Nanobody design against the Ribonuclease P protein component from Alphaproteobacteria

Target sequence: MKSEQDESGFEELEFFLSKITKRSDYVKASRGRYIKTSSLFLQKVKRNDKKIPRYGVTASKKIGTAVERNRAKRRIRHAIKEVLPKYGKNGYDYVVLATIKTNKVSWKTVLNDLEKAFREIK

Starting nanobody (VHH), numbered sequentially along the chain: EVQLQESGGGLVQAGGSLRLSCAASGSTISGYLMGWYRQAPGKQREVVAVINIYGNTNYVDSVKGRFTISRDNAKNTVYLQMNSLKPEDTAVYYCNVRPLRGGRVDEWGKGTLVTVSS

Predicted starting complex, target first:
Amino acid sequence: MKSEQDESGFEELEFFLSKITKRSDYVKASRGRYIKTSSLFLQKVKRNDKKIPRYGVTASKKIGTAVERNRAKRRIRHAIKEVLPKYGKNGYDYVVLATIKTNKVSWKTVLNDLEKAFREIK
Amino acid sequence: EVQLQESGGGLVQAGGSLRLSCAASGSTISGYLMGWYRQAPGKQREVVAVINIYGNTNYVDSVKGRFTISRDNAKNTVYLQMNSLKPEDTAVYYCNVRPLRGGRVDEWGKGTLVTVSS
């Protein structure tokens, strides 16, 4: 088991992490830029401020039950904690959509797909 | 493997300034999320400032407006400019590099002591 010191990176990620809380802001992101990967979709939209990036997570109804959708969202939230601090741009909102593949692929695949999406999205 | 060496700590009176440096060797830091952390006696290590690959920064609220993190990729070095120092800033300061892929291995410096006297 890793020590409690491994969770110091978790505090660092909380500094970069701010959540999208309003449904209208999710709607704005869905009309922004978009990229598809094998395990997830990424949306990006510019805000009117220069504050730290924000994120949202949603899941396709095609994944299945609420339990399955929540598992997919949890996997994506963990990946976001690694990727958003490194690649997030101030003044932007990012929404990641889980797909039926999100629960079926390895953690490494989810992480690599998210990293690729962040690097490539215009 | 990245080795990190902090420097620039010392004793300073409240209201004073210090500039910390973190020199990296063994690999370039340009593709890494870099940060400064501090640990006061008897307390857990806390994040002070981070800087990402695009130069975007964030700070703990207690240092906003007083501290500035920066990086010089040509010198493979990260800095922390600390102004308007307060006794509560007294701590050992560590720099950190996190690899891009998965955060599997965190690299830490050995730390530099900052003491702020009232």
């Amino acid at each position: 088991m890793k020590s409690e010191q491994d969770e110091s990176g978790f505090e660092e990620l909380e500094f970069f992490l701010s959540k999208i809380t309003k449904r209208s802001d999710y709607v704005k992101a869905s009309r922004g830029r978009y990229i598809k990967t094998s395990s997830l979709f990424l949306q990006k939209v510019k805000r009117n401020d220069k504050k730290i990036p924000r994120y949202g997570v949603t899941a396709s109804k095609k994944i299945g039950t609420a339990v399955e959708r929540n598992r997919a969202k949890r996997r994506i939230r963990h990946a976001i904690k690694e990727v958003l601090p490194k690649y997030g741009k101030n003044g932007y909102d990012y929404v990641v959509l889980a797909t039926i593949k999100t629960n079926k692929v390895s953690w490494k695949t989810v992480l690599n797909d998210l990293e690729k999406a962040f690097r490539e999205i215009k | 493997e990245v080795q990190l060496q902090e420097s620039g700590g010392g004793l300073v009176q409240a209201g004073g300034s210090l500039r910390l440096s973190c020199a990296a060797s063994g690999s370039t830091i340009s593709g890494y999320l870099m940060g400064w952390y501090r640990q006061a006696p008897g307390k857990q290590r806390e994040v002070v400032a981070v800087i990402n690959i695009y130069g975007n920064t964030n700070y703990v609220d207690s240092v906003k407006g007083r501290f500035t993190i920066s990086r010089d990729n040509a010198k493979n070095t990260v800095y922390l400019q600390m102004n308007s120092l307060k006794p509560e800033d007294t701590a050992v300061y560590y720099c950190n590099v996190r690899p891009l892929r998965g955060g599997r291995v965190d690299e830490w410096g050995k730390g530099t002591l900052v003491t702020v006297s009232s």

Every structure and outcome here is a computed prediction, and none has been measured.

Round 1. The starting nanobody is the first template, and the substitution is N52->Q in CDR2. The template has no reliable placement on the target, so N52 has no assignable partners. The predicted effect on binding is negative. The variant is not reliably placed either, which leaves no contacts to explain why the longer amide does worse.

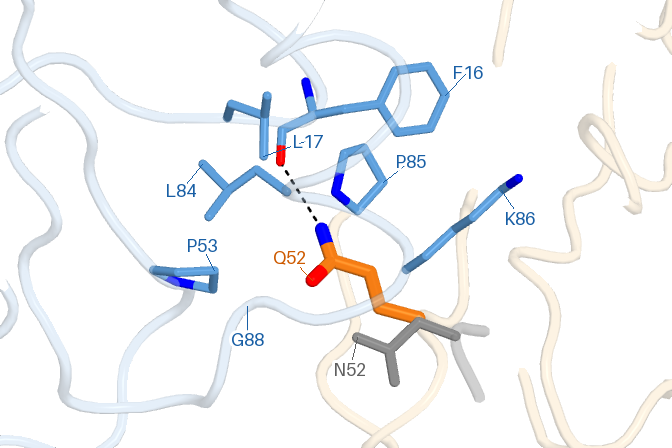
N52->Q with target F16, P85, K86 and G88; in the close-ups the old side chain is gray, the new one orange and the target's residues blue. Here and below, any dashes link polar atoms that lie close in one sampled model; the description keeps to bonds found in a majority of the models.

Round 2. L33->R puts a long, charged side chain in place of a CDR1 leucine whose contacts are also unknown. Against the target, the variant is predicted to perform worse than the template. Its position remains uncertain, so the structure offers no reason.

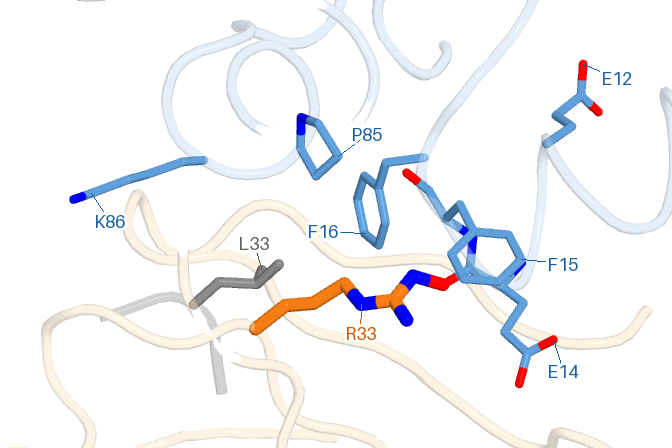
L33->R with target E12, F15, F16, P85 and K86.

Round 3. N52->M and N58->M in CDR2 come together with G103->D in CDR3, all at positions without defined partners. The binder bearing them underperforms the template in the prediction. Again no dependable complex emerges, and the cost of losing two amides cannot be separated from that of adding a charge.

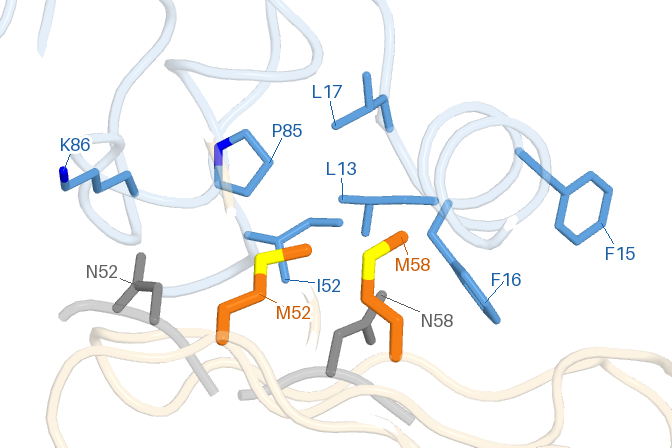
N52->M and N58->M with target F15, F16, I52, P85 and K86.

Round 4. Y54->I exchanges a CDR2 tyrosine, as yet without known contacts, for a smaller aliphatic residue. With it in place, predicted binding is far stronger than for the template. The nanobody now takes up a defined position, with I54 against target Y87. A compact hydrophobic side chain may fit beside that ring more readily than a second tyrosine, letting CDR2 settle where the target's helix runs into a loop. This variant becomes the template.

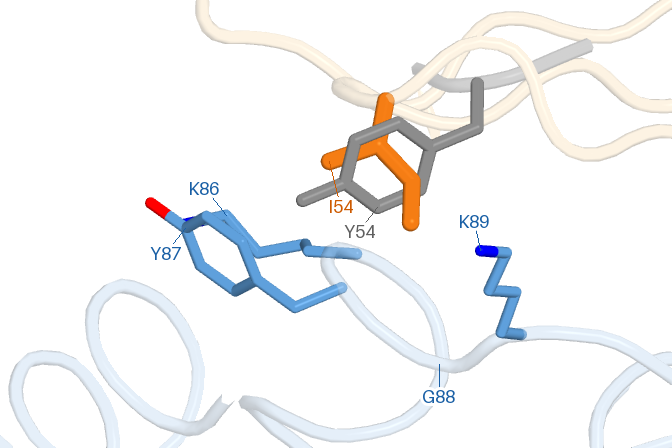
Y54->I with target K86, Y87, G88 and K89.

Round 5. I53->V trims a methyl group from a CDR2 residue that rests on target K86 and Y87 and shares a main-chain hydrogen bond with K86. The computed effect on binding is neutral. The nanobody shifts, but V53 keeps all these contacts, suggesting that the extra methyl is dispensable. The template keeps I53.

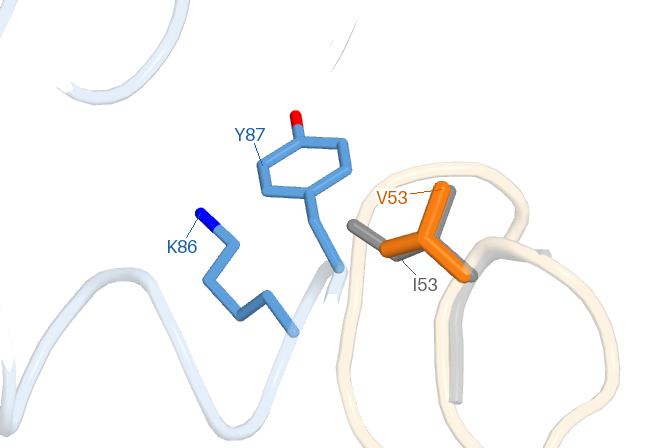
I53->V with target K86 and Y87.

Round 6. R98->V replaces a CDR3 arginine that forms a salt bridge with target E12 and lies against E12 and F16. The variant is predicted to perform on par with the template. In a shifted pose, V98 meets target F10 and F16. Binder L33 gains contact with target K86 and binder R101 pairs with target E82, while binder V50 leaves target F15. The gains plausibly offset the losses, and the template is unchanged.

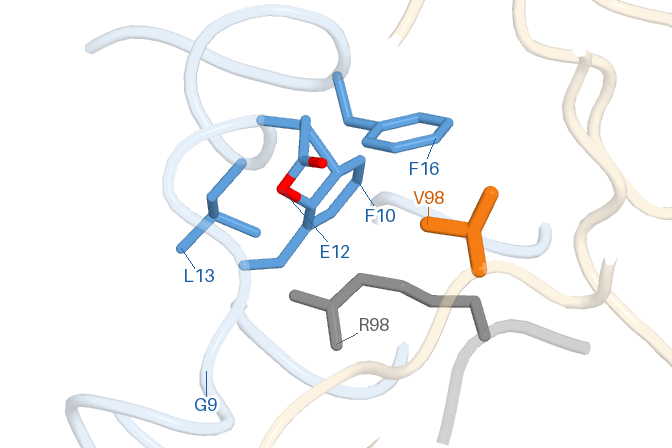
R98->V with target F10, E12, L13 and F16.

Round 7. L100->I moves the branch point of a CDR3 side chain that sits on target P85. The binder bearing it performs like the template in the model. I100 has no persistent partner, so the leucine's contact with P85 probably contributes little. The substitution is not kept.

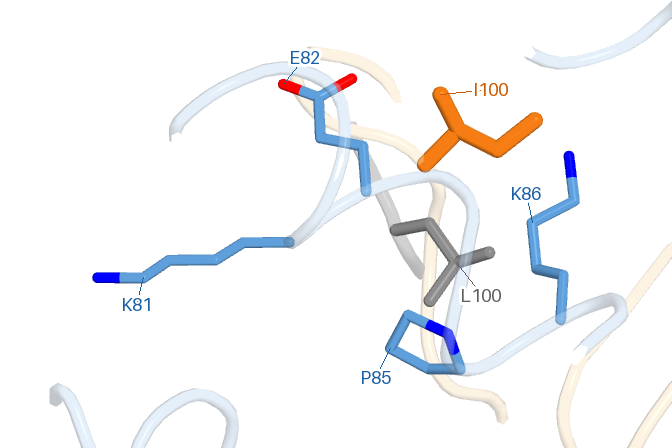
L100->I with target K81, E82, P85 and K86.

Round 8. V50->S, N52->Q and R98->Q are made together. In the template, V50 lies against target F15 and F16, N52 touches target K86 and hydrogen-bonds to the backbone of P85, K86 and G88, and R98 engages target E12 and F16. With these substitutions, predicted binding is far weaker than for the template. The complex can no longer be modelled with confidence. A polar serine is probably a poor partner for two phenyl rings, and glutamine may overreach the asparagine's backbone partners, but the shares of the loss cannot be assigned.

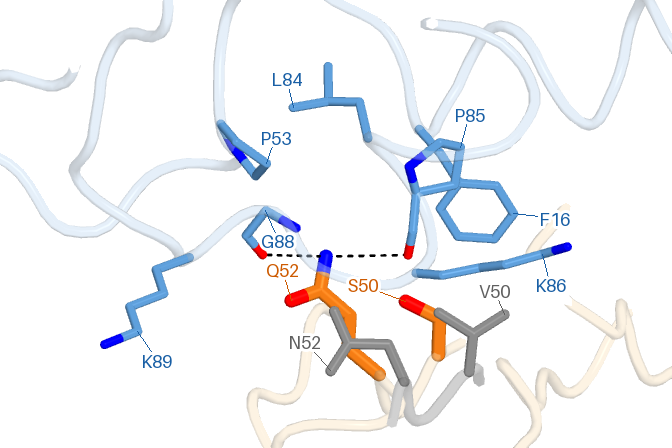
N52->Q and V50->S with target F16, P85, K86 and G88.

Round 9. N52->T alone changes the residue that hydrogen-bonds to the target backbone at P85, K86 and G88. The predicted effect on binding is strongly negative. T52 rests on target F16 and makes none of those bonds. Binder I53 also loses its main-chain bond to target K86 and its contact with Y87, and binder N56 trades the target's N90 backbone for that of G88. New contacts from binder L33 to target K86 and binder R101 to target E82 do not compensate. Asparagine seems to have both the length and the amide needed to fasten CDR2 to this helix end, which fits the poorer results with glutamine and methionine too.

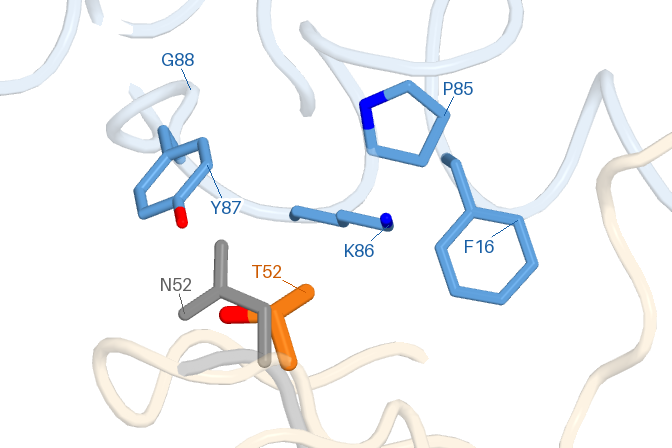
N52->T with target F16, P85, K86, Y87 and G88.

Round 10. The substitutions are I54->G, Y59->F and R101->S. I54 sits on target Y87, Y59 grazes target F15, and R101 touches target L111 and hydrogen-bonds through its backbone to E82. The variant is predicted to perform worse than the template. The pose moves, G54 only brushes target K86, and binder N56 loses a hydrogen bond to target N90. F59 still grazes F15, and S101 hydrogen-bonds to E82. Losing the packing on Y87 is a likely cost, though it is not isolated here.

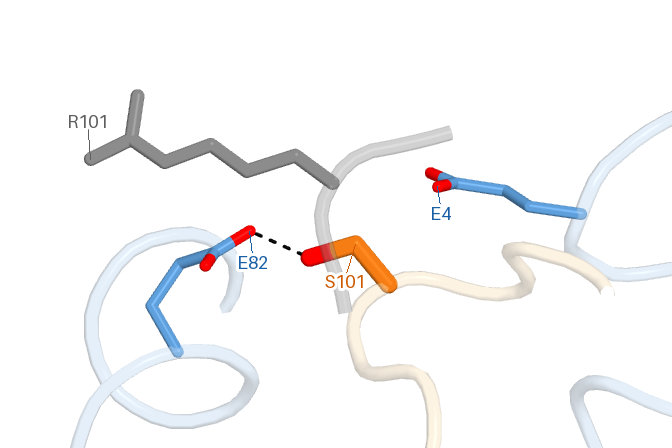
R101->S with target E4 and E82, the earlier binder superimposed on the variant's pose.

Round 11. L33->I, I53->V and L100->G are combined. L33 contacts target F16 and P85, I53 engages target K86 and Y87, and L100 rests on target P85. The binder bearing all three outperforms the template in the prediction. As the pose adjusts, I33 adds K86 to its partners, V53 preserves the isoleucine's contacts, and G100 just skims K86. Since I53->V was neutral alone, the gain may come from a snugger fit at 33, a more flexible CDR3, or the combination. All three pass into the new template.

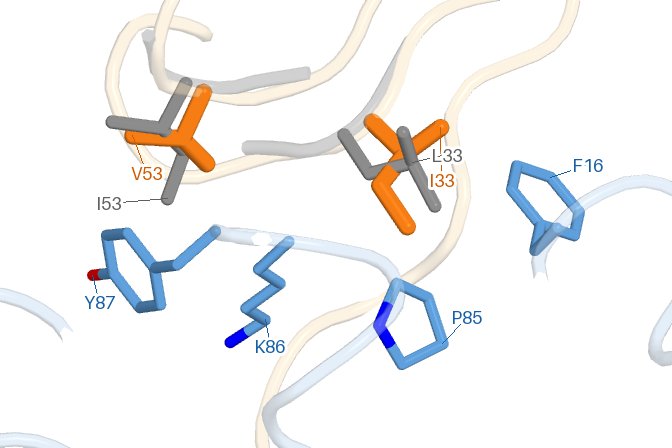
L33->I and I53->V with target F16, P85, K86 and Y87.

Round 12. P99->A replaces a CDR3 proline that has no lasting contact with the target. With it in place, predicted binding is stronger than for the template. A99 itself hardly reaches target K86, but binder G102 gains a hydrogen bond from its backbone to target E82. The benefit is probably indirect, with removal of the proline ring letting the loop lie more comfortably against the target. A99 joins the template.

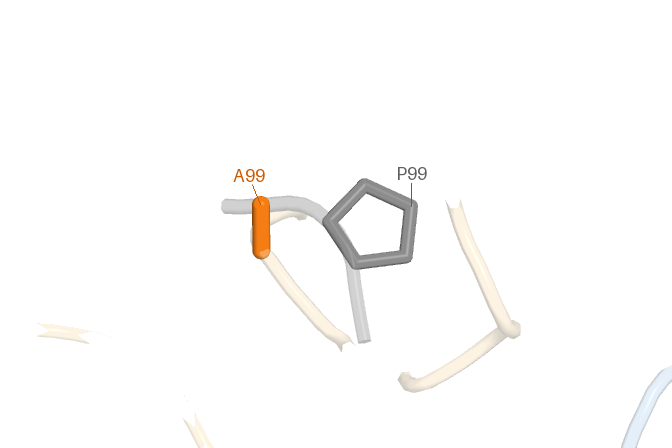
P99->A, with no target residue near enough to be drawn.

Round 13. R98->L removes the charge from the residue that pairs with target E12 and packs against F16. The computed effect on binding is negative, so R98 stays. L98 makes only a packing contact with E12, and binder G102 loses its bond to target E82. Leucine may sit poorly beside the carboxylate, but the lost salt bridge is an incomplete explanation, since valine was tolerated on an earlier template.

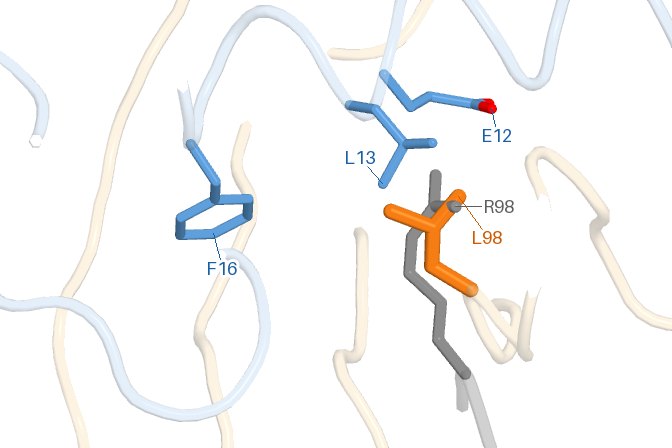
R98->L with target E12, L13 and F16.

Round 14. N56->S and V105->P accompany R98->L. N56 lies along target K89 and N90 and hydrogen-bonds to N90, including its backbone; R98 engages target E12 and F16; V105 has no regular partner. The variant is predicted to perform on par with the template, which is retained. S56 bonds to the target backbone at G88 and N90, L98 touches E12, and P105 stays clear. The G102 bond is lost again, but a shift brings binder N52 onto target F16, binder V60 onto target F15, and the binder's A99 backbone into a hydrogen bond with target E12. These additions may offset the cost of L98.

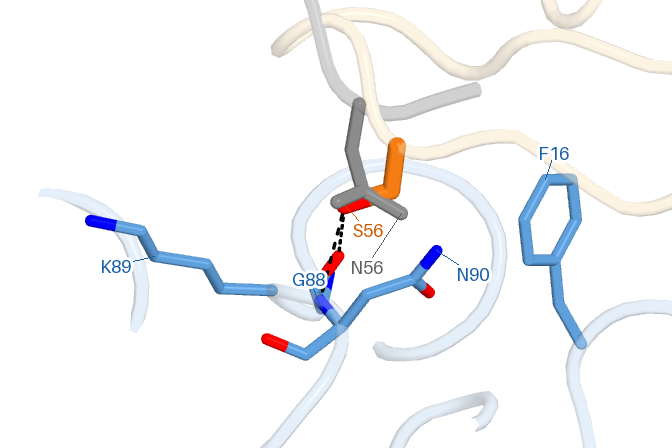
N56->S with target F16, G88, K89 and N90.

Round 15. G102->H adds a side chain to the CDR3 residue whose backbone bonds to target E82. The binder bearing it underperforms the template in the model. H102 makes only glancing contact with target H78 and E82, the pose shifts, and binder I33 and R98 both come off target F16. Glycine's small size or backbone freedom probably helps the loop fit without displacing the rest of the binder.

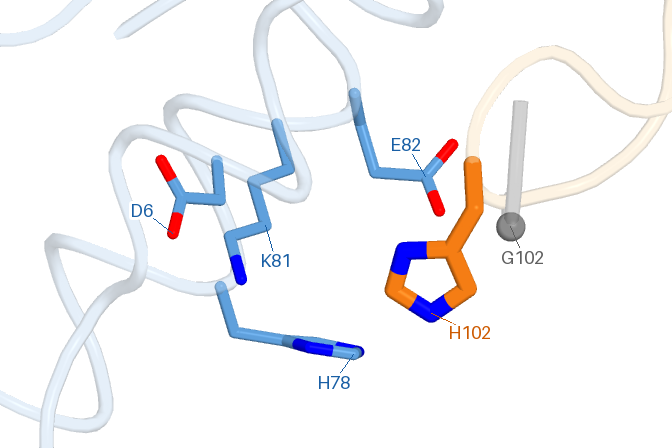
G102->H with target D6, H78, K81 and E82.

Round 16. V53->H, N56->Y and N58->F all fall in CDR2. V53 engages target K86 and Y87, N56 engages target K89 and N90, and N58 touches target F15 and I52 while hydrogen-bonding to the F15 backbone. With these in place, predicted binding is far weaker than for the template. No reliable pose survives. Three rings probably crowd a closely fitted loop while removing two hydrogen-bonding amides, though no single substitution can be blamed.

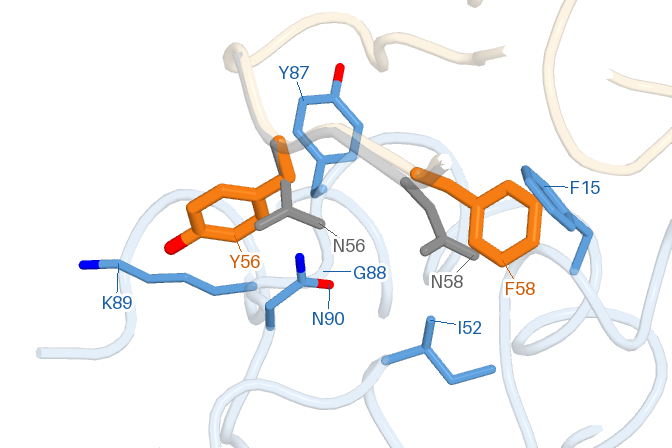
N56->Y and N58->F with target F15, I52, K89 and N90, the variant superimposed on the template's pose.

Round 17. R98->Q puts a neutral amide in place of the arginine that contacts target E12 and F16. The predicted effect on binding is neutral, and the template stands. Q98 only grazes F16, and both the salt bridge and the bond from binder G102 to target E82 disappear. Neither therefore seems essential, and the contacts do not explain why glutamine is tolerated when leucine alone carries a cost.

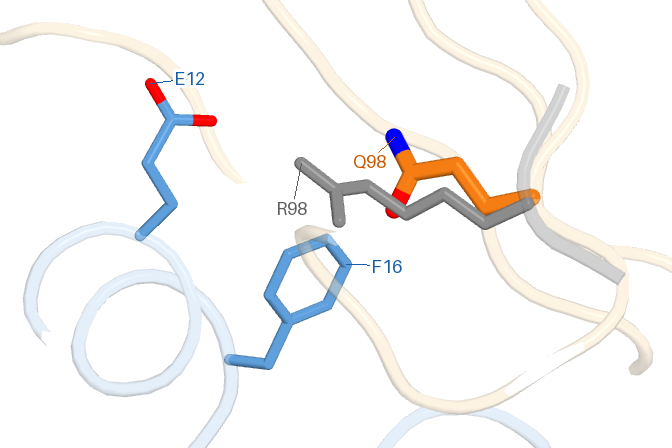
R98->Q with target E12 and F16.

Round 18. N56->S is now combined with R101->M and R104->G. N56 engages target K89 and N90, R101 lightly touches target E82, and R104 rests on target S8. The variant is predicted to perform on par with the template and is not adopted. S56 again bonds to the G88 and N90 backbone, and M101 spreads over target E12, L13, F16 and P85. G104 has no steady partner, however, and binder R98 leaves F16. The methionine may largely replace existing packing rather than add to it.

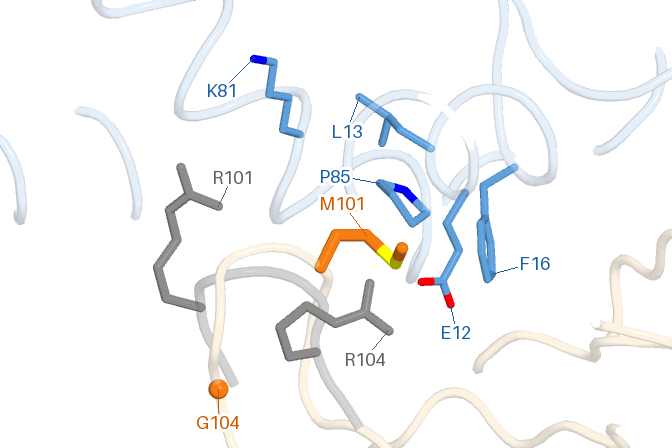
R101->M and R104->G with target E12, L13, F16 and P85, the earlier binder superimposed on the variant's pose.

Round 19. The substitutions are I33->L, G100->E and R101->Y. I33 contacts target F16, P85 and K86, while G100 and R101 each skim target E82. The binder bearing them underperforms the template in the prediction. In the shifted complex, L33 retains only F16, E100 brushes target K86, and Y101 lies on target L111. Reduced packing at 33 or an acidic residue near target E82 could be responsible, but the effects cannot be separated.

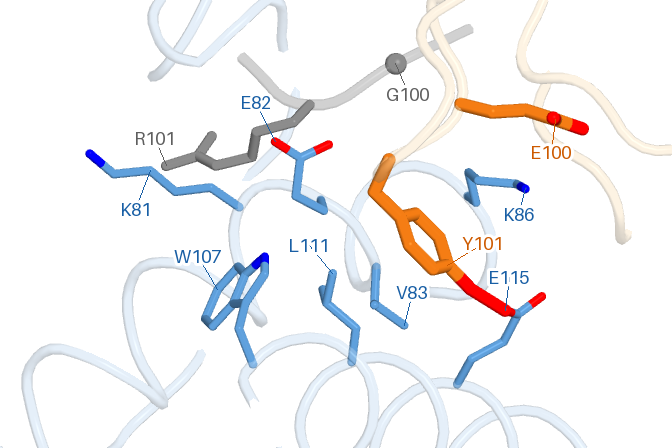
R101->Y and G100->E with target K81, E82, K86 and L111.

The best design overall is the template from round 12, carrying L33->I, I53->V, Y54->I, P99->A and L100->G. It has a confidently modelled interface and is predicted to bind far better than the starting nanobody.

Final sequence: EVQLQESGGGLVQAGGSLRLSCAASGSTISGYIMGWYRQAPGKQREVVAVINVIGNTNYVDSVKGRFTISRDNAKNTVYLQMNSLKPEDTAVYYCNVRAGRGGRVDEWGKGTLVTVSS

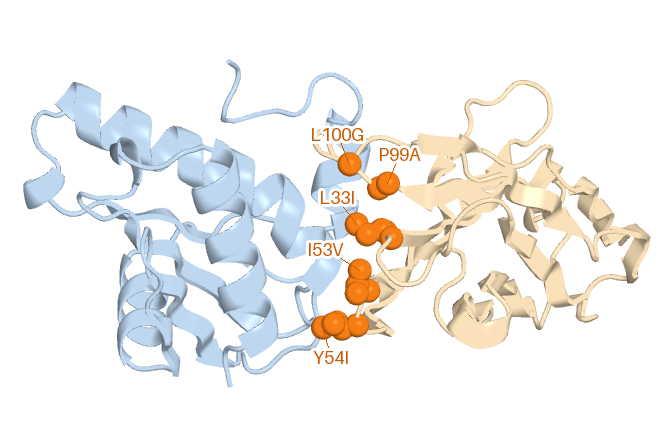
The whole final complex, with the target pale blue, the binder pale orange and the side chains that differ from the start as orange spheres.

The predictions favor a binder whose CDR2 fits closely against target P85 to N90. That calls for asparagine at binder position 52 to hydrogen-bond to the backbone, valine or isoleucine at 53, and a compact hydrophobic residue at 54 against target Y87, where isoleucine gives the largest predicted gain. Position 56 appears to suit a small polar side chain, asparagine or serine.

The target's F15 and F16 form a second patch, covered by binder I33, V47, V50 and N58, with framework Y37 hydrogen-bonding to target E12 nearby. The models favor aliphatic packing on these rings, although V47 and Y37 were never varied, and V50 and N58 only in combinations.

In CDR3, the predictions favor small residues, with alanine at 99 and glycine at 102; glycine at 100 is supported only as part of a combination. R98 can pair with target E12, but that charge is optional. The changes to avoid, on these predictions, are replacing N52, filling CDR2 with rings, putting arginine at 33 or histidine at 102, and introducing leucine at 98 on its own.